Side-chain swaps in a nanobody against MoaC

The target is the probable cyclic pyranopterin monophosphate synthase (MoaC) of Pyrobaculum aerophilum.

Target sequence: MIVDISKKPDVFRYARASANADVKKCNTAVAAKAATVASRYLPFLHPLPLSATAWCKDGKFYVEGIAHWQTGVEMDVLFGVLVGLLGSGAVKIENLRVEIKQKQTTPPIIENVNTSEAPITREGDLVASAYGRMKVVNLDIVKNPVEKGHPIYAAQTAAALNAKRLCELLGGPCPSVQHFKIEIITSDSVEVRTFIKARDITPAPEALFSAGVALLTIWDMIKKYEKDENGQYPYTYISELHLD

Starting nanobody, numbered sequentially along the chain: EVQLVESGGGLVQPGGSLTLSCAASGFTFSEYDLAWYRQAPGKKRELVAAIYSGGSTLYMDSVKGRFTISRDNAKNSVYLQMNSLRAEDTAVYYCARDSYYDEYFDYWGQGTLVTVSS

Predicted structure:
């Protein structure tokens, strides 16, 4: 279910997300673009007119966004960080999280500027596997249907669809997916593993992307219960996401 | 002004029962989702149960089958019936209201202490 927002007022919405990754160049343009179209990839997001900015500093990748709209922008900027890092060639991502989200009656000031693009290479094995882990407060919710649907089933479907769609965001040739498999386990956290076979070019970025999309889909479906009284996520984040 | 006032906490023996109440005011109660959260010493505040405006319910596995959330829209009240209580149910219990326009609980009561001890 996409939540009914027909009665919600427009206000200025701000969010900043970040992750740690060791990349040589930061593809901030891809990140900013991806954030603006996140609702086309994360199945329960409402579309909105997002302005987004991305940058790197001290081993961290950042995306921030602003919209004058009915819905918050934290999932959109998280998606921007994920795609921006994949577009920067990342094979290991840590601590993908919302640093802050805000709702205001006046426009927030955004001072950062998108400054770089870097194409990714498609060299590598035609078989790829990725692992991701997300910390959540309310693990039991993930295993049960919620108002929006079943988080695990929705994540599996979103991941399978998105395994074929990363190249729309990054450009260049798409891998011809020959096989896709995903496994989601709840232990002390939410764990995901993806496996992809492709015909002509490595699907390694797609293995990471589909794992990240699965976790972000779950996060979006349970976020009502994960936020504190100030609407922040002190304990919910993707702790690791890497190739096997 | 939105207010949520919990009551019914106390000391109870393991295996016992207790009913928590939350009296609400300052909003159209029947239109909002309500939840019970709890926080044990040194632990994060965690969801216990939720009841939607339409009457459907959600329970955490740790309390499923032992706890029952209910609401009375005529009395602007939400309840938590706690049966078969265990030591690990010891916590401060909070009533919370959904923000209606955003996806989180924005108003919280002061809490009521439940102690399960011999």
């Amino acid at each position: 279910m996409i939540v009914d927002i027909s009665k919600k007022p427009d206000v200025f919405r701000y969010a900043r997300a970040s992750a740690n990754a060791d990349v040589k160049k930061c593809n901030t343009a891809v990140a900013a673009k991806a954030a603006t179209v996140a609702s086309r990839y994360l199945p329960f997001l409402h579309p909105l007119p997002l302005s987004a900015t991305a940058w790197c500093k001290d081993g961290k990748f950042y995306v921030e966004g602003i919209a004058h709209w009915q819905t918050g922008v934290e999932m959109d900027v998280l998606f921007g960080v994920l795609v921006g890092l994949l577009g920067s060639g990342a094979v290991k991502i840590e601590n993908l999280r919302v640093e802050i989200k805000q709702k205001q009656t006046t426009p927030p000031i955004i001072e950062n500027v998108n400054t770089s693009e870097a194409p990714i290479t498609r060299e590598g094995d035609l078989v790829a596997s990725a692992y991701g882990r997300m910390k959540v407060v309310n693990l039991d919710i993930v295993k049960n249907p919620v108002e929006k649907g079943h988080p695990i089933y929705a994540a599996q479907t979103a991941a399978a669809l998105n395994a074929k769609r990363l190249c729309e965001l990054l450009g260049g040739p798409c891998p011809s997916v020959q096989h896709f498999k995903i496994e989601i386990i709840t232990s002390d956290s939410v764990e995901v593993r993806t496996f992809i076979k492709a015909r002509d070019i490595t699907p390694a970025p797609e293995a990471l992307f589909s794992a990240g999309v699965a976790l972000l889909t779950i996060w979006d479906m349970i976020k009502k219960y994960e936020k504190d009284e100030n609407g922040q996520y002190p304990y919910t984040y993707i702790s690791e996401l890497h190739l096997d | 002004e939105v207010q949520l006032v919990e009551s019914g906490g106390g000391l109870v023996q393991p295996g016992g029962s207790l009913t928590l109440s939350c009296a609400a005011s300052g909003f159209t109660f029947s239109e909002y989702d309500l939840a019970w959260y709890r926080q044990a010493p040194g632990k994060k505040r965690e969801l216990v149960a939720a009841i939607y405006s339409g009457g459907s319910t959600l329970y955490m596995d740790s309390v499923k089958g032992r706890f029952t959330i209910s609401r009375d829209n005529a009395k602007n009240s939400v309840y938590l019936q706690m049966n078969s209580l265990r030591a690990e149910d010891t916590a401060v219990y909070y009533c919370a209201r959904d923000s209606y326009y955003d996806e989180y609980f924005d108003y919280w009561g002061q809490g009521t202490l439940v102690t399960v001890s011999s």

Every structure and outcome here comes from computational prediction, and none has been confirmed by experiment.

1. True or false: swapping the binder's Ser99 to Asn and Tyr100 to Pro weakens binding relative to the starting design, the first reference? False; predicted binding is roughly equal, and neither swap is kept. In the binder's CDR3 loop, Ser99 has no lasting contact, and Asn99 only grazes target Lys103. Position 100 trades a faint contact with target Lys7 for one with Lys8. Nearby, binder Asp102 loses a salt bridge to target Arg13 and gains one to Lys101, so the changes may simply offset each other.

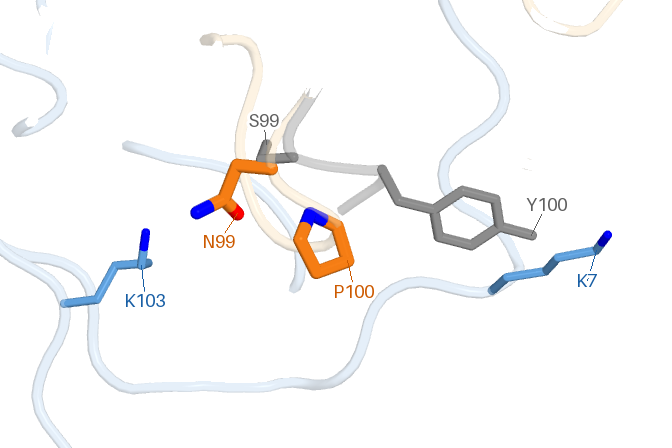
Tyr100 to Pro and Ser99 to Asn near target Lys7 and Lys103, with old side chains gray, new ones orange and target residues blue. Only one of the repeated predictions is pictured each time, with dashes for its possible hydrogen bonds; only those that persist from model to model count as bonds in the text.

2. Is binding preserved with Tyr100 to Pro alone? Yes, it is predicted to be essentially preserved, and the reference stands. Where the tyrosine brushes target Lys7, the proline makes a backbone hydrogen bond to Lys8. Binder Tyr101 shifts its own backbone bond from target Lys8 to Arg13, while binder Asp102 loses its salt bridges to Arg13 and Lys103. The aromatic ring at position 100 appears dispensable.

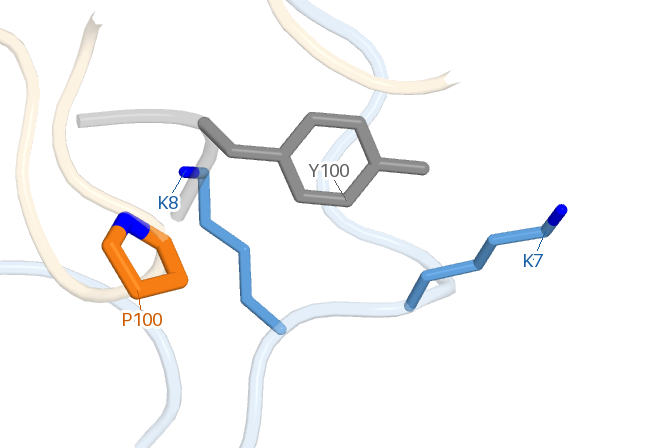
Tyr100 to Pro beside target Lys7 and Lys8.

3. Should Ala50 to Gly with Tyr100 to Gly be a priority when choosing binders to make? There is no particular reason; computed binding is about unchanged, and the reference stays. Ala50, in CDR2, only skims target Tyr225, as Tyr100 does target Lys7. The glycines lose both contacts, which are probably too marginal to matter much.

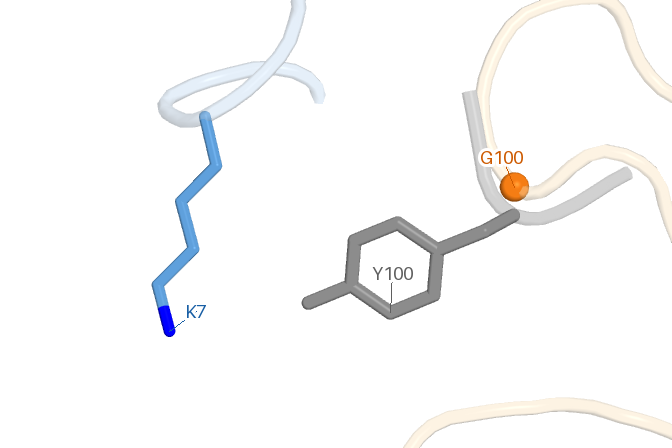
Tyr100 to Gly beside target Lys7.

4. Does Ser56 to Arg with Tyr100 to Pro push affinity up or down? Slightly up, in the prediction, and this pair enters the reference. Ser56 in CDR2 has no stable partner, whereas the longer arginine just reaches Val146 and Glu147 in a target loop. Pro100 lightly touches target Lys8 and Pro9. Since the proline alone is neutral in trial 2, arginine is the likelier source of the gain, perhaps through its reach or its positive charge near the glutamate, although no salt bridge appears.

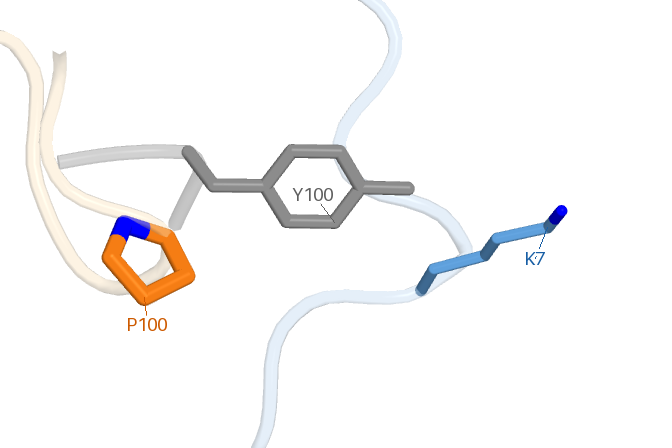
Tyr100 to Pro, shown with target Lys7.

5. How do Arg56 to Asn and Tyr104 to Glu affect recognition of the target? Predicted recognition suffers, so both are dropped. Asn56 loses the light touch on target Val146 and Glu147. In CDR3, Tyr104 lies against the target loop residues Lys227, Glu229, Asn230 and Gly231. Glutamate forms salt bridges with target Lys103 and Lys227 but rests against Lys227 only. The new charge pairs may not repay the loss of the ring's broad contact, though either swap could contribute.

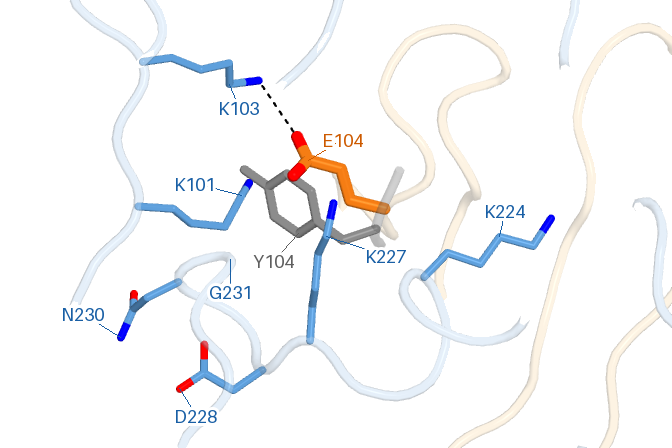
Tyr104 to Glu among target residues including Lys103, Lys227, Asn230 and Gly231.

6. Up, down or flat: binding after Arg56 to Tyr and Tyr107 to Ser? Up, as modelled, and both swaps join the reference. Tyr56 settles against target Val146 and Glu147, which arginine only grazes, and hydrogen-bonds to the backbone of Pro145. A flat ring tipped with a hydroxyl seems well suited to this loop. Position 107 in CDR3 has no persistent contact before or after, so the contacts point to Tyr56, but the trial does not separate the swaps.

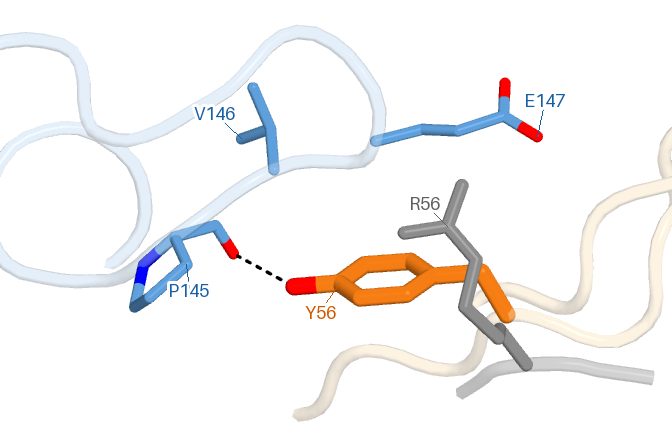
Arg56 to Tyr beside target Pro145, Val146 and Glu147.

7. True or false: the variant with Tyr56 to His and Ser107 to Tyr binds less tightly than the reference? True, it is predicted to bind less tightly, and it is set aside. His56 holds neither the hydrogen bond to target Pro145 nor the contact with Val146 and Glu147, while the restored Tyr107 finds no partner. The smaller, more polar ring may be unable to span the gap, although the two positions again change together.

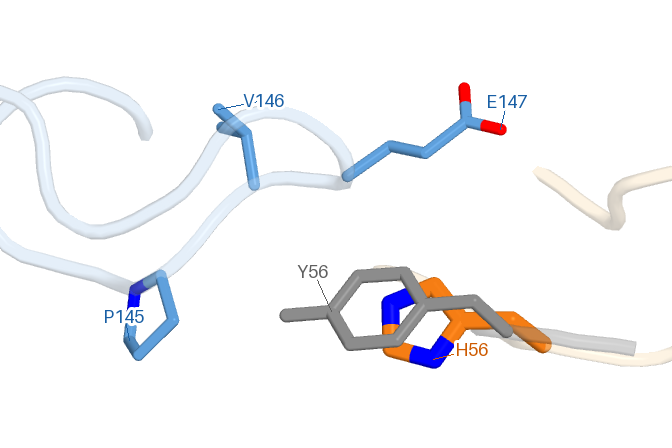
Tyr56 to His beside target Pro145, Val146 and Glu147.

8. Is binding preserved with Tyr56 to Trp alone? No, predicted binding is slightly reduced, and the reference keeps its tyrosine. Tryptophan covers target Pro145, Val146 and Glu147 but lacks the hydrogen bond to the Pro145 backbone. Its extra surface may not quite replace that bond. The binder's framework also loses contacts, Leu47 with target Ile141 and Met60 with target Asp140.

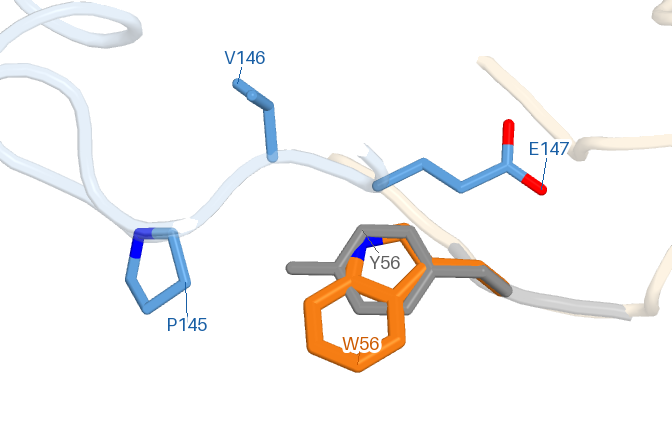
Tyr56 to Trp beside target Pro145, Val146 and Glu147.

9. Does a variant combining Tyr32 to His, Tyr52 to Trp and Tyr56 to Trp deserve priority? Not especially; expected binding is about the same, and nothing is carried forward. Position 32 in CDR1 engages the target in neither form. In CDR2, Tyr52 leans on target Glu147 and hydrogen-bonds to Tyr225, whereas Trp52 lies against and bonds to both, and also reaches Val146. Trp56 again gives up the bond to target Pro145, so gains at one position may balance losses at the other.

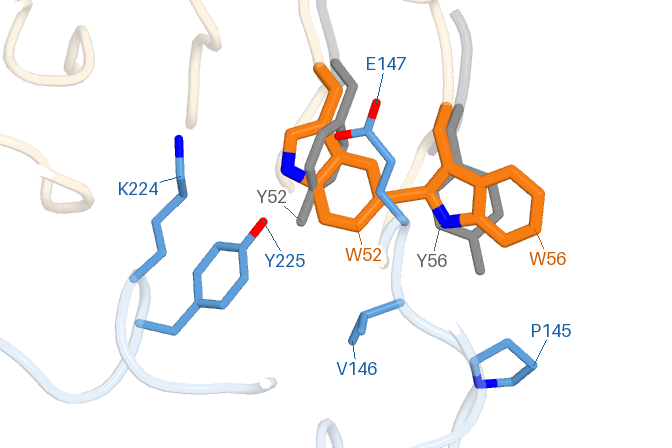
Tyr52 to Trp and Tyr56 to Trp with target Pro145, Val146, Glu147, Lys224 and Tyr225.

10. Which way does Gly54 to Ser with Tyr56 to Trp move affinity? Computed affinity goes slightly up, making this the new reference. Gly54 in CDR2 has no regular contact, but serine adds a hydrogen bond to target Glu147. Trp56 trades tyrosine's hydrogen bond for cover across target Pro145, Val146 and Glu147. Only Ser54 distinguishes this design from that of trial 8, which suggests that its small polar side chain helps in this setting.

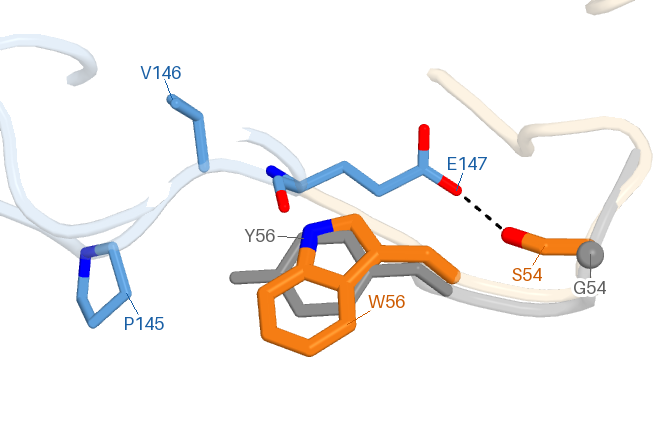
Tyr56 to Trp and Gly54 to Ser beside target Pro145, Val146 and Glu147.

11. What happens to recognition with Tyr32 to His, Ser54 to Gly and Tyr104 to Trp? Modelled recognition suffers, and the reference holds. His32 has no stable partner, and Gly54 forfeits the bond to target Glu147. Trp104 keeps the tyrosine's contacts and adds target Asp228, yet binder Lys44 and Ala50 lose their packing against target Tyr235 and Tyr225, respectively. The bulkier ring might shift how the binder sits, but this trial alone cannot assign the loss.

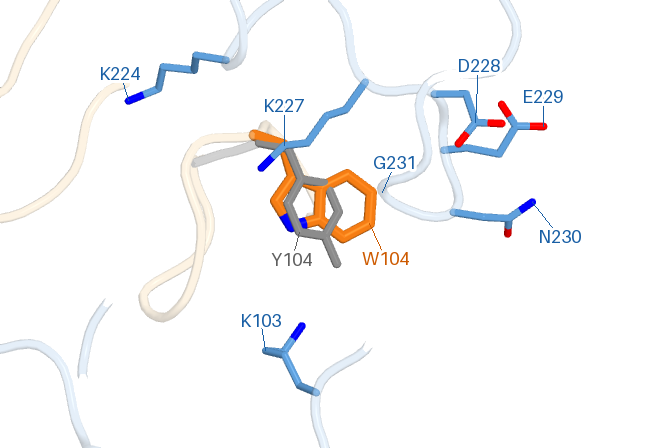
Tyr104 to Trp with target Lys103, Lys224 and the stretch from Lys227 to Gly231.

12. Up, down or flat: binding after Asp33 to Gln and Glu103 to Trp? Far down, by prediction, and both swaps are discarded. In the reference, Asp33 in CDR1 forms a salt bridge with target Lys224. Glu103 in CDR3 pairs with target Lys148 and Lys223 and makes a backbone hydrogen bond to Lys227. The variant cannot be placed reliably on the target, so its contacts are unknown. Removing two negative charges facing these lysines is a plausible cause, as is the bulk of tryptophan, and neither swap can be singled out.

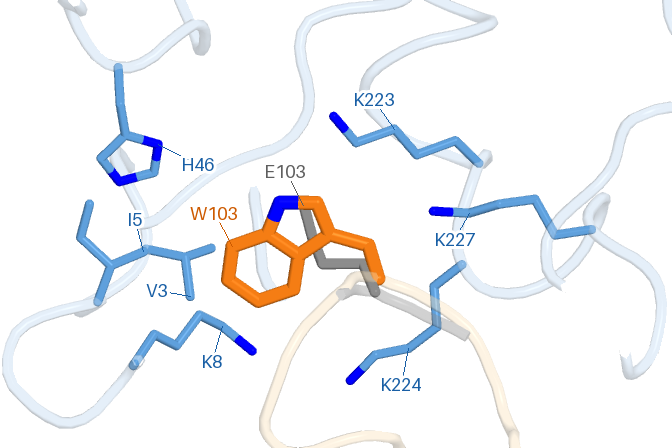
Glu103 to Trp with target residues including Lys223, Lys224 and Lys227.

13. True or false: Ala50 to Ser, Ser54 to Gly and Trp56 to Tyr together loosen binding? False; predicted binding is roughly equal, and the reference is retained. Ser50 keeps alanine's contact with target Tyr225 and adds a hydrogen bond to it. Tyr56 regains the bond to the backbone of target Pro145, while Gly54 loses the one to Glu147. These look like comparable ways for CDR2 to hold the same patch.

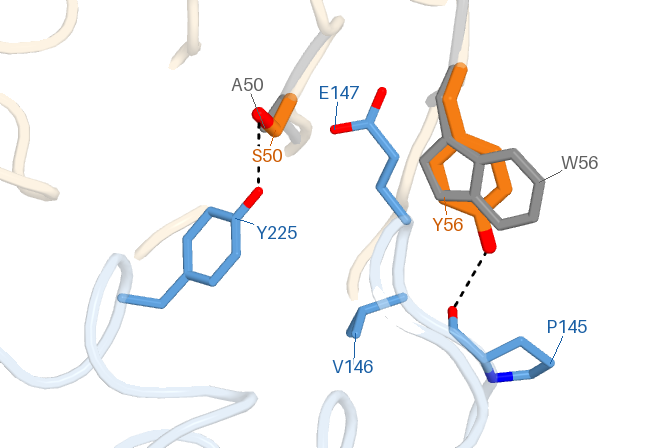
Trp56 to Tyr and Ala50 to Ser with target Pro145, Val146, Glu147 and Tyr225.

14. Is binding preserved with Tyr32 to His and Ser54 to Gly? Yes, it is essentially preserved in the prediction, and the reference is unchanged. Position 32 still has no lasting contact, and the bond from Ser54 to target Glu147 disappears at little apparent cost, so any benefit from that serine is modest. This variant differs from that of trial 11 only in keeping Tyr104, which implicates Trp104 in the earlier decline.

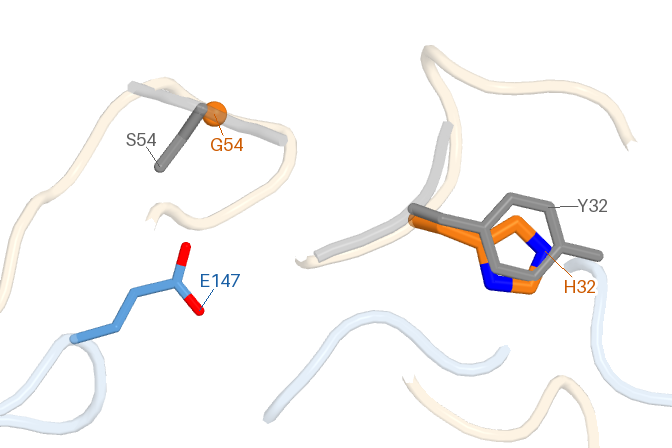
Ser54 to Gly and Tyr32 to His, shown with target Glu147.

The best design overall comes from trial 10 and carries Gly54 to Ser, Ser56 to Trp, Tyr100 to Pro and Tyr107 to Ser. It is predicted to bind far better than the starting nanobody, with moderate confidence in the modelled interface.

Final sequence: EVQLVESGGGLVQPGGSLTLSCAASGFTFSEYDLAWYRQAPGKKRELVAAIYSSGWTLYMDSVKGRFTISRDNAKNSVYLQMNSLRAEDTAVYYCARDSPYDEYFDSWGQGTLVTVSS

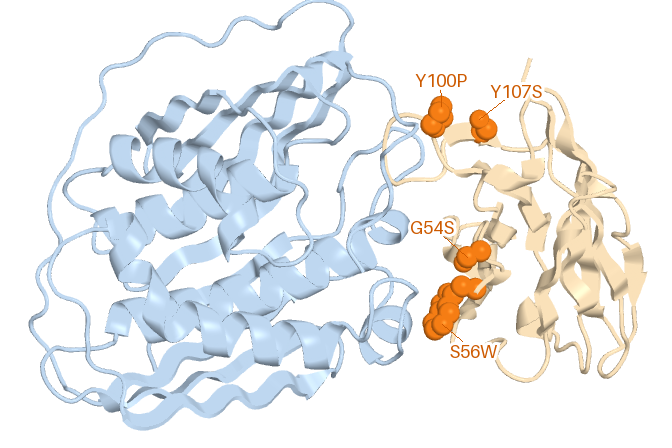
The whole final complex, with the target pale blue, the binder pale orange and the side chains that differ from the start as orange spheres.

Against this target, the predictions favor acidic binder residues facing the lysines: Asp33 and Asp98 at target Lys224, and Glu103 at target Lys148 and Lys223. Aromatic and hydrophobic contacts accompany them, with binder Tyr104 along the target loop from Lys227 to Gly231, binder Tyr52 and Phe105 on target Tyr225, and binder Leu58 and Met60 on target Ile141. Of these, Leu58, Met60, Asp98 and Phe105 are never varied, so their roles rest on modelled contacts alone.

The best-ranked designs also put tyrosine or tryptophan at binder position 56, against target Pro145 to Glu147, with Ser54 perhaps a small help beside tryptophan. Binder positions 32, 50 and 100 appear tolerant of the swaps tried. The predictions argue against tryptophan at 104 and, most strongly, against replacing Asp33 and Glu103 together with glutamine and tryptophan. Glutamate at 104 and asparagine or histidine at 56 also look unfavorable, though each is seen only alongside another swap.